# A Nanobody on a DUF1871 Domain, Side Chain by Side Chain

## The two chains and the site

The target is a DUF1871 domain-containing protein, possibly just one domain of it. The binder is a nanobody of 121 residues, and both chains are numbered sequentially from their first residue.

Target: MRTGTGLTEKNLRQFLDEWDPIGVADEVPDEYDCMIAPLLVRLRRGADQAEIAAFLRTELVEHFGLTPAPSEPEAVATRLMALKAEAA
Starting binder: QVQLVESGGGSVQAGGSLRLSCAASGYTNDNYIMAWFRQAPGKGDERVAVIIRRTGRTNYADSVKGRFTISQDNAKNTVYLQMNSLKPEDTALYYCASKPVGSRKGARLNWGQGTQVTVSS

Predicted starting complex, target first:
Amino acid sequence: MRTGTGLTEKNLRQFLDEWDPIGVADEVPDEYDCMIAPLLVRLRRGADQAEIAAFLRTELVEHFGLTPAPSEPEAVATRLMALKAEAA
Amino acid sequence: QVQLVESGGGSVQAGGSLRLSCAASGYTNDNYIMAWFRQAPGKGDERVAVIIRRTGRTNYADSVKGRFTISQDNAKNTVYLQMNSLKPEDTALYYCASKPVGSRKGARLNWGQGTQVTVSS
Repeated sequence: MRTGTGLTEKNLRQFLDEWDPIGVADEVPDEYDCMIAPLLVRLRRGADQAEIAAFLRTELVEHFGLTPAPSEPEAVATRLMALKAEAA
Repeated sequence: QVQLVESGGGSVQAGGSLRLSCAASGYTNDNYIMAWFRQAPGKGDERVAVIIRRTGRTNYADSVKGRFTISQDNAKNTVYLQMNSLKPEDTALYYCASKPVGSRKGARLNWGQGTQVTVSS
């Protein structure tokens, strides 16, 4: 048996640290914690891949000051939706 | 006010080397990271190399491992990117970036104005 009750803060932190768009997660594992609660709220309210991608794009651009590759937020959102489906 | 000044860009033949420099001002301690990103048209910001100023720990993109080395001069708040075995695919505008470690108030990256690297075959 396992953790199949839903997506948790720990699961999200691990996911975000593995993505690590700035490259500091090994030394700064809480670097992306600002995104955890907003993502959980959206996912629990049934946000689809496009809504998650839009949130990620806004965070990369506005919060972190990065210009993502055009497809990056969509690809990351797809992986996150797959993680949510596995945790269910 | 944090300011970052890059230098060392230019044109070089494939197989050549360049060394970029980035001088930081406005930090009062070493609890920050510095990084090199690069941007080619249509590709967004690609993380190239990161150094944790206080610990000296480094991280590299797979595409540059073994060819590029990030290093620092603690006395001058300066980091360097030594780029060896350059390829045409390394052509890009290279940006120095920095941010304080762990600060939600300073989470946004500070950016230099960039220095162009052009590698011709």

The structures here are predicted, and whether a mutant counts as better or worse is computed from those models; nothing has been measured.

The modelled site on the target combines a loop from Asp20 to Asp30, helical residues including Glu31, Asp33, Cys34 and the stretch Val61 to Phe64, and a loop from Gly65 to Pro70. It offers acidic side chains (Glu27, Glu31), greasy ones (Ile22, Val24, Leu66) and exposed backbone. In the starting design, CDR1 and CDR2 lie over Gly23, Val24 and Glu27, while CDR3 runs from Glu31 to Leu66. Framework residues Asp45 and Trp111 bond to the target's Thr67 and Gly65.

## Val24, Glu27 and the Val61–Gly65 stretch

Q: In the starting design, binder Ile33 (CDR1) packs against target Val24, and binder Arg57 (CDR2) packs on target Glu27 and forms a salt bridge with it. Does the I33K + R57N mutant gain or lose affinity for the target?

A: It is predicted to lose affinity, by a large margin, so the starting design stays the best so far. The model finds no clear placement for either new side chain. A likely reason is that Asn57 has no charge to pair with Glu27, while Lys33 puts a charge where a greasy residue met Val24; the two effects cannot be separated.

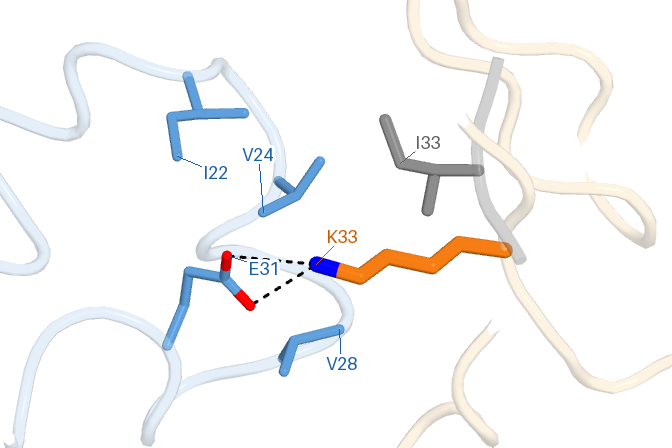
Close-up of I33K, with the old side chain in gray, the new one in orange and target residues Ile22, Val24, Val28 and Glu31 in blue. Here and below, any dashes link polar atoms that lie close in one sampled model; a bond that most other predictions lack is treated as absent in the text.

Q: Binder Arg108 (CDR3) uses its side chain to hydrogen-bond the backbone of target Val61 and Glu62, pairs backbone to backbone with His63, and packs on Gly65. What does R108L do to the binder's affinity?

A: It lowers it greatly, according to the prediction, and the substitution is dropped. The new contacts can't be read with confidence. As this is a single substitution, the loss belongs to it alone, probably because leucine's side chain cannot hydrogen-bond to the target's backbone.

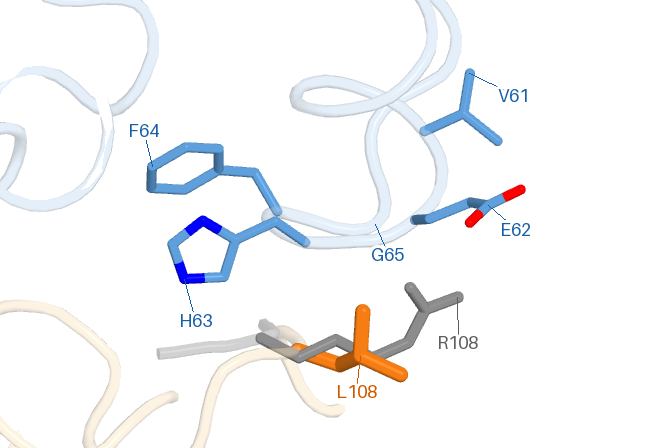
Close-up of R108L beside target residues Val61, Glu62, His63, Phe64 and Gly65.

Q: Two CDR2 residues meet target Gly23: binder Val50 packs on it, and the side chain of binder Asn59 hydrogen-bonds to its backbone. Does V50I + N59L sacrifice binding strength?

A: Yes, a great deal of strength is expected to be lost, and neither substitution is kept. The modelled pose is too uncertain to show what replaces the old contacts. Leu59 cannot make the hydrogen bond that Asn59 made, which may matter, but the share due to Ile50 is unknown.

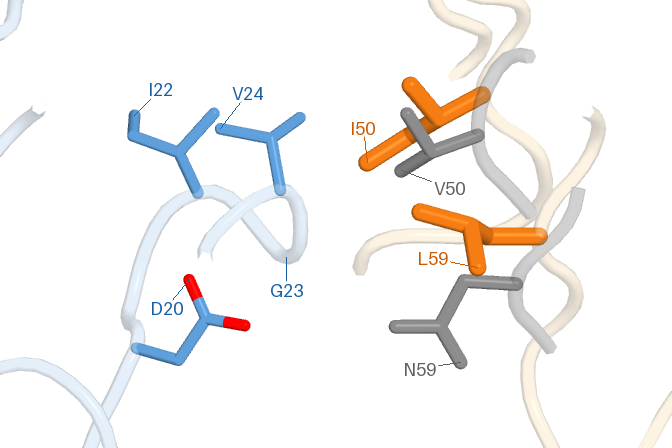
Close-up of V50I and N59L near target residues Asp20, Ile22, Gly23 and Val24.

Q: Binder Arg57, still in place, packs on target Glu27 and holds a salt bridge to it. Does R57K alone gain or lose affinity?

A: It is predicted to gain affinity, and Lys57 is carried forward in a new best design so far. Lysine keeps both the packing and the salt bridge. That explains why the substitution is tolerated; the contacts do not show why it comes out ahead.

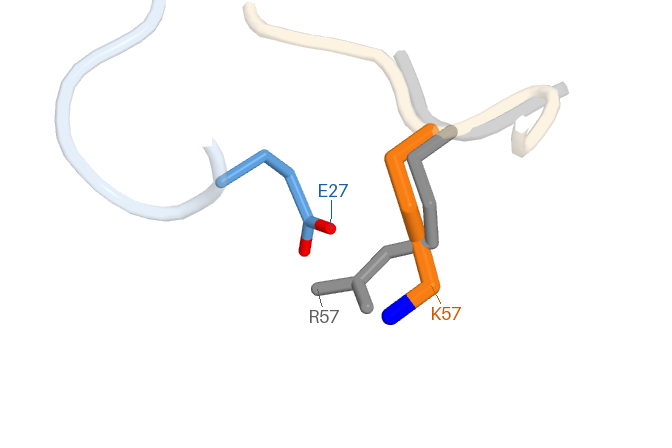
Close-up of R57K facing target residue Glu27.

## CDR3 along Glu31 and His63

Q: The backbone of binder Gly102 hydrogen-bonds to target Glu31, and the side chain of binder Arg108 bonds to the backbone of Val61 and Glu62. What does G102A + R108P do to affinity?

A: The prediction is that it lowers it, plainly though not drastically, and the best design so far stands. Ala102 has no lasting contact with the target, and Pro108 only grazes Glu62, His63, Phe64 and Gly65. Proline's side chain cannot hydrogen-bond as arginine's did, a probable part of the loss; the part played by Ala102 is not isolated.

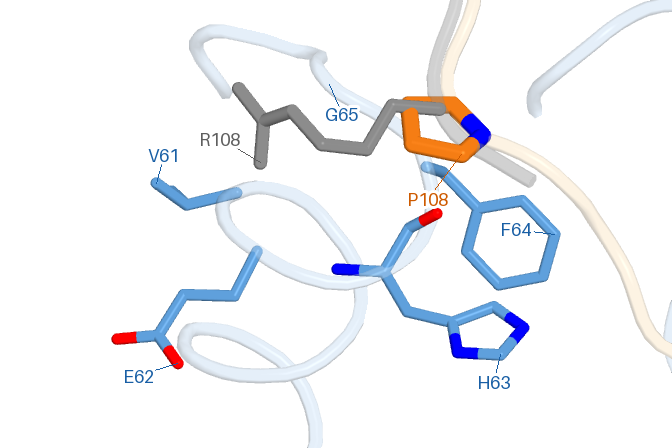
Close-up of R108P beside target residues Val61, Glu62, His63, Phe64 and Gly65.

Q: Binder Pro100 has no lasting contact with the target, and binder Ala107 touches His63 only lightly. Does P100L + A107G sacrifice binding strength?

A: No, strength is predicted to improve, and both substitutions are carried forward. Yet Leu100 still lacks a lasting contact, and Gly107 makes only light ones, to His63 and Phe64. The contacts do not explain the gain, nor say which substitution brings it.

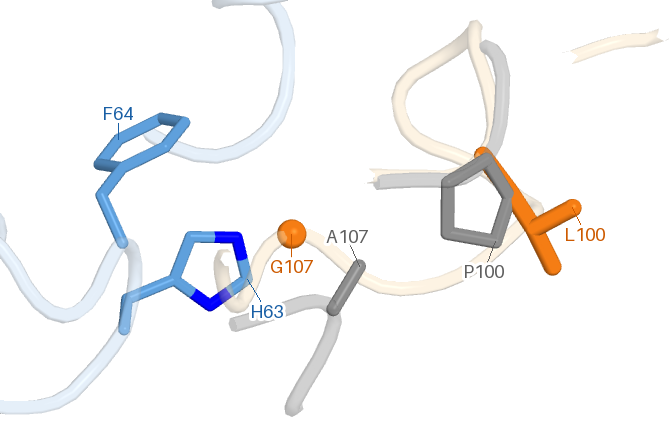
Close-up of P100L and A107G near target residues His63 and Phe64.

Q: Binder Val50 lightly touches target Ile22, Gly23 and Val24, while Arg108 keeps its bonds to Val61, Glu62 and His63 and its packing on Gly65. Does V50L + R108L gain or lose affinity?

A: A large loss of affinity is predicted, and the mutant is set aside. Neither new residue settles into a trustworthy position. R108L was costly by itself in the starting design, so it probably accounts for much of this; Leu50 cannot be judged.

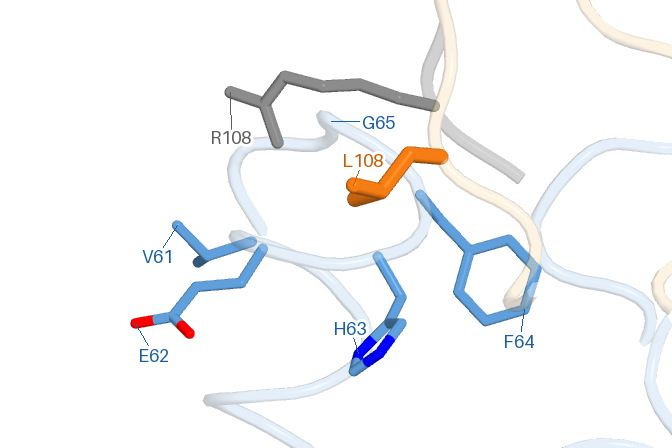
Close-up of R108L, made this time alongside V50L, with target residues Val61, Glu62, His63, Phe64 and Gly65.

Q: Binder Lys57 packs on and salt-bridges target Glu27, and binder Ser103 brushes Asp30, Glu31, Asp33 and Cys34. What does K57I + S103G do to affinity?

A: It should lower it sharply, and the best design so far is unchanged. Ile57 still packs on Glu27 but has no charge for a salt bridge, the likeliest cause. Gly103 gains a hydrogen bond from its backbone to Glu31, and binder Arg104 forms a salt bridge with target Glu59. These gains evidently do not compensate in the model.

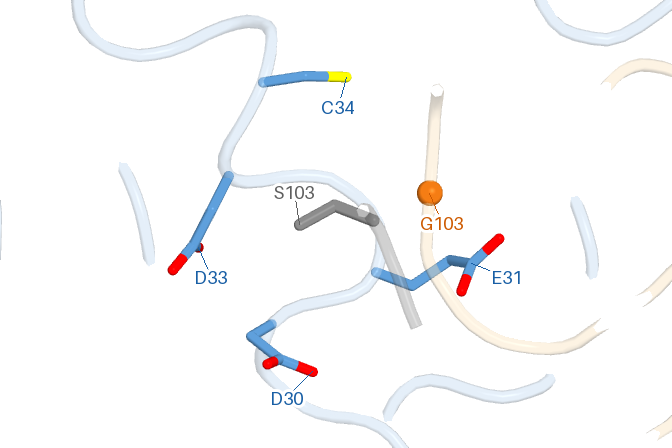
Close-up of S103G near target residues Asp30, Glu31, Asp33 and Cys34.

Q: Four binder residues change in K57H + N59H + S103Y + G107F. Lys57 salt-bridges target Glu27, Asn59 hydrogen-bonds to the backbone of Gly23, Ser103 brushes Asp30 to Cys34, and Gly107 lightly touches His63 and Phe64. Does the mutant sacrifice binding strength?

A: Yes, heavily, by the prediction, and none of the four is kept. His57 and His59 still pack on Glu27 and Gly23, but the salt bridge and the hydrogen bond are gone. Tyr103 packs on Asp30, Asp33 and Cys34, while Phe107 finds no lasting contact. Losing the polar CDR2 bonds may outweigh the added packing, though four changes at once leave the blame shared.

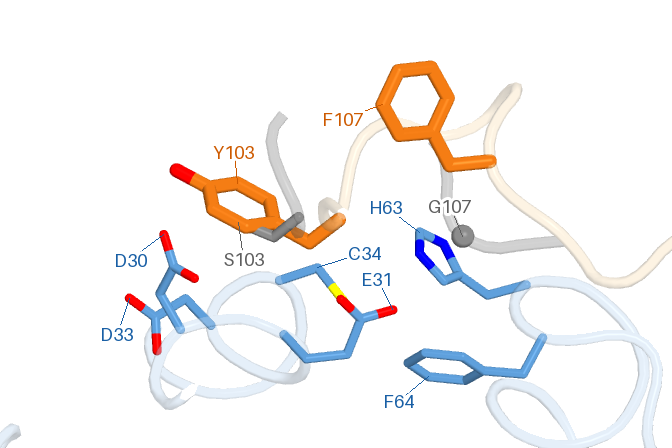
Close-up of S103Y and G107F near target residues Asp30, Glu31, Asp33, Cys34, His63 and Phe64.

## CDR1 and CDR2 over Val24, Glu27 and Glu31

Q: Binder Asn31 (CDR1) has no lasting contact, and Lys57 packs on and salt-bridges target Glu27. Does N31D + K57R gain or lose affinity?

A: Neither; affinity is predicted to hold about level, and the best design so far keeps Asn31 and Lys57. Asp31 is still without a lasting contact, and Arg57 keeps both the packing and the salt bridge. Either positive side chain seems to satisfy Glu27.

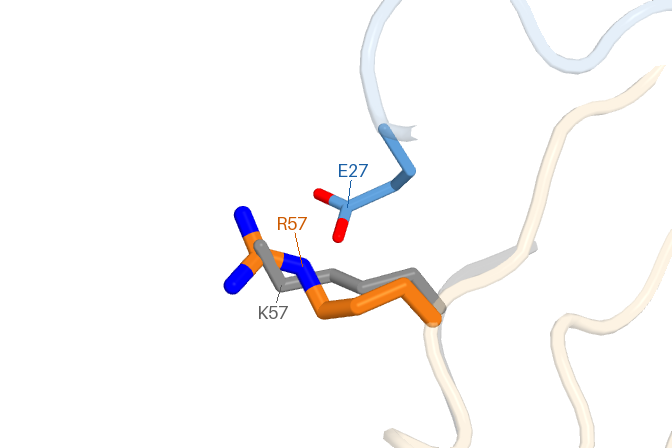
Close-up of K57R facing target residue Glu27.

Q: In I33F + T55H + S103N + R108Y, binder Ile33 packs on target Val24, Thr55 lightly touches Glu27, Ser103 brushes Asp30 to Cys34, and Arg108 bonds to Val61, Glu62 and His63 and packs on Gly65. What does the mutant do to affinity?

A: A steep drop is predicted, and all four substitutions are discarded. The model offers no reliable view of the new contacts. Replacing Arg108 removes a charged side chain that bonded to the target's backbone, a plausible contributor, but the others remain untested on their own.

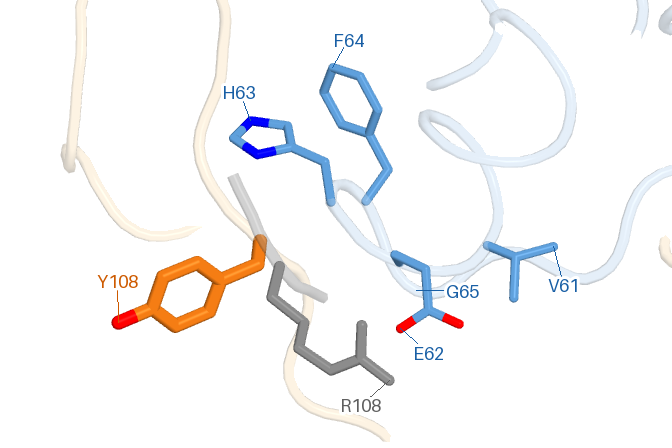
Close-up of R108Y, laid onto the earlier design's pose, with target residues Val61, Glu62, His63, Phe64 and Gly65.

Q: In N29D + I33Y + V101A + K105Y, binder Ile33 packs on target Val24 and binder Val101 on target Val28, while Asn29 and Lys105 have no lasting contact. Does the mutant sacrifice binding strength?

A: No, strength is predicted to improve, and all four substitutions are carried forward. Tyr33 packs on Ile22, Val24 and Glu31 and hydrogen-bonds to Glu31. Ala101 still packs on Val28; Asp29 and Tyr105 remain without lasting contacts. Nearby, Thr55 gains a hydrogen bond to Glu27, and Ser103 one from its backbone to Asp30. Tyrosine, both aromatic and polar, probably suits this mixed patch, but its share of the gain is not isolated.

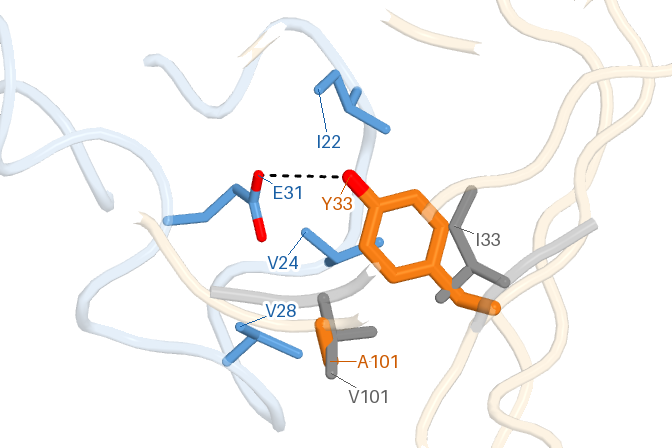
Close-up of I33Y and V101A near target residues Ile22, Val24, Val28 and Glu31.

## Ile22, Leu66 and the neighboring loops

Q: In I52Y + L100F + G106Q + L109W, binder Ile52 packs on target Val24 and Glu27, Leu100 and Gly106 make only light contacts, and Leu109 packs on Ile22 and Leu66 and pairs backbone to backbone with Phe64. Does the mutant gain or lose affinity?

A: It is expected to lose a great deal, so the best design so far remains. No dependable placement emerges for the new side chains. Three of the four are much bulkier than glycine or leucine allowed for, and Tyr52 is larger than isoleucine too, so crowding is a reasonable guess, but no one substitution can be blamed.

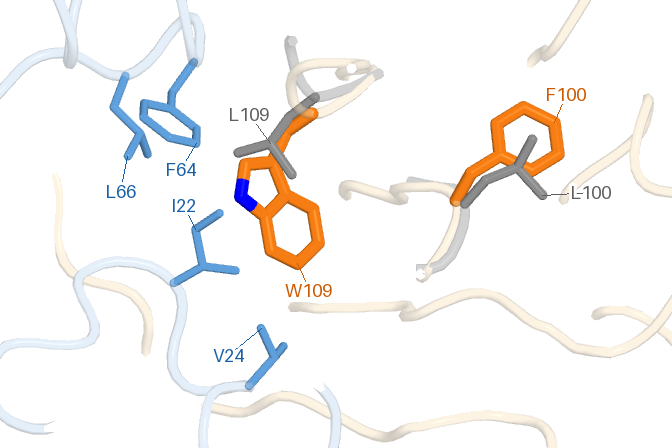
Close-up of L100F and L109W, laid onto the earlier design's pose, with target residues Ile22, Val24, Phe64 and Leu66.

Q: Binder Gly107 lightly touches target His63 and Phe64, and Leu109 packs on Ile22 and Leu66 while its backbone pairs with Phe64. What does G107F + L109P do to affinity?

A: It lowers it severely in the prediction, and neither substitution survives. Phe107 merely touches His63. Pro109 packs on Phe64 but loses Ile22, Leu66 and the backbone pairing, which may explain much of the drop; Phe107 could also contribute.

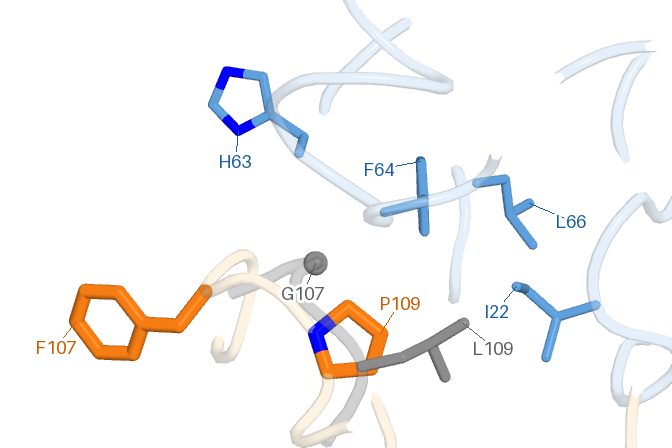
Close-up of G107F and L109P near target residues Ile22, His63, Phe64 and Leu66.

Q: In Y33F + T55L + R108N + L109F, binder Tyr33 packs on target Ile22, Val24 and Glu31 and hydrogen-bonds to Glu31. Thr55 hydrogen-bonds to Glu27, Arg108 bonds to Glu62 and His63, and Leu109 packs on Ile22 and Leu66 and pairs with Phe64. Does the mutant sacrifice binding strength?

A: Yes, a large sacrifice is predicted, and nothing is carried forward. Phe33 keeps all of Tyr33's packing but not its hydrogen bond. Leu55 packs on Glu27 without bonding to it, Asn108 only grazes His63, and Phe109 packs on Ile22 and Phe64. The common thread is lost hydrogen bonds, a likely cause that cannot be pinned to one position.

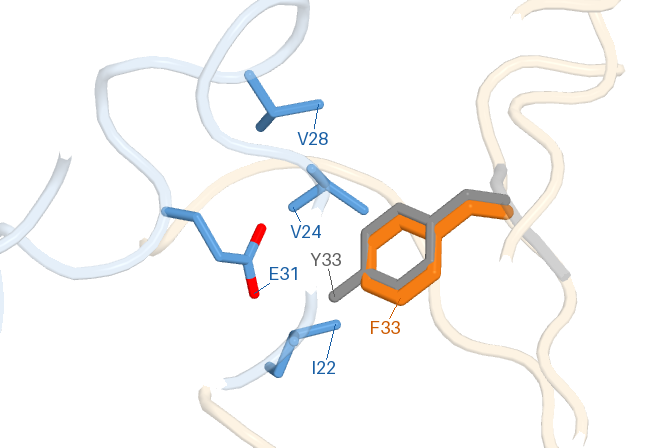
Close-up of Y33F near target residues Ile22, Val24, Val28 and Glu31.

Q: In Y33V + I52H + N59L + L109V, binder Tyr33 and Leu109 have the contacts just described, Ile52 packs on target Val24 and Glu27, and Asn59 hydrogen-bonds to the backbone of Gly23. Does the mutant gain or lose affinity?

A: A large loss is predicted, and the best design so far is untouched. The new contacts cannot be seen reliably. Val33 and Leu59 cannot make the side-chain hydrogen bonds of the residues they replace, a probable factor among four simultaneous changes.

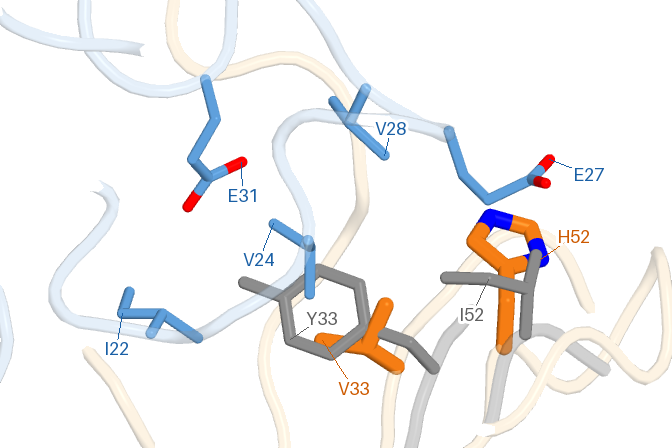
Close-up of Y33V and I52H near target residues Ile22, Val24, Glu27, Val28 and Glu31.

## What this target wants from a binder

The overall best is the mutant that brought in Tyr33. It differs from the starting design by N29D + I33Y + R57K + P100L + V101A + K105Y + A107G, and its predicted binding is far better.

Best design: QVQLVESGGGSVQAGGSLRLSCAASGYTDDNYYMAWFRQAPGKGDERVAVIIRRTGKTNYADSVKGRFTISQDNAKNTVYLQMNSLKPEDTALYYCASKLAGSRYGGRLNWGQGTQVTVSS

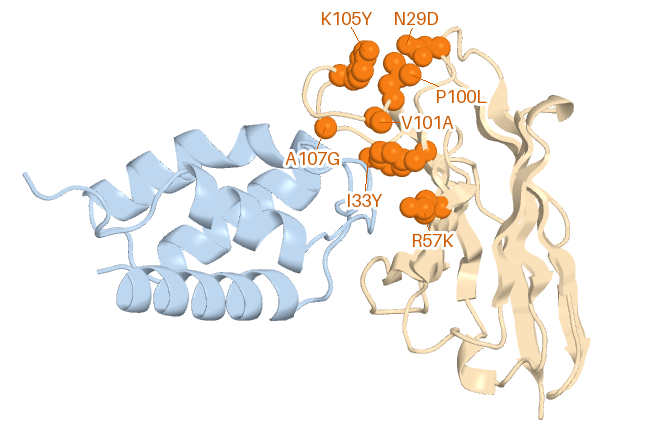
The whole complex of the best design, with the target in pale blue, the binder in pale orange and the side chains that differ from the start as orange spheres.

The predictions favor a positive side chain at binder position 57, opposite target Glu27. Lysine and arginine both serve, and their order is unsettled; asparagine, isoleucine and histidine appear only in mutants that fall far behind. At position 33 they favor tyrosine, which can cover Ile22 and Val24 and also bond to Glu31, though it was only ever tried alongside other changes.

Arginine at 108 has the firmest support: leucine there is costly by itself, and every mutant that replaces this arginine is predicted to be weaker. Leucine at 109 looks well fitted between Ile22 and Leu66, since tryptophan, proline, phenylalanine and valine all sit in losing combinations. Asparagine at 59, bonding to the backbone of Gly23, and the small valine at 50 also seem worth keeping, with the same caution about combined changes.

Asp45, Arg47, Lys99 and Trp111 were never varied, so their value is read from contacts alone: bonds to Thr67 and Gly65, packing on Ile22 and Gly23, and a salt bridge with Glu31. What the predictions advise against is giving up charge at Glu27, giving up side chains that bond to the target's backbone, and, more tentatively, forcing bulk into CDR3 at 107 and 109.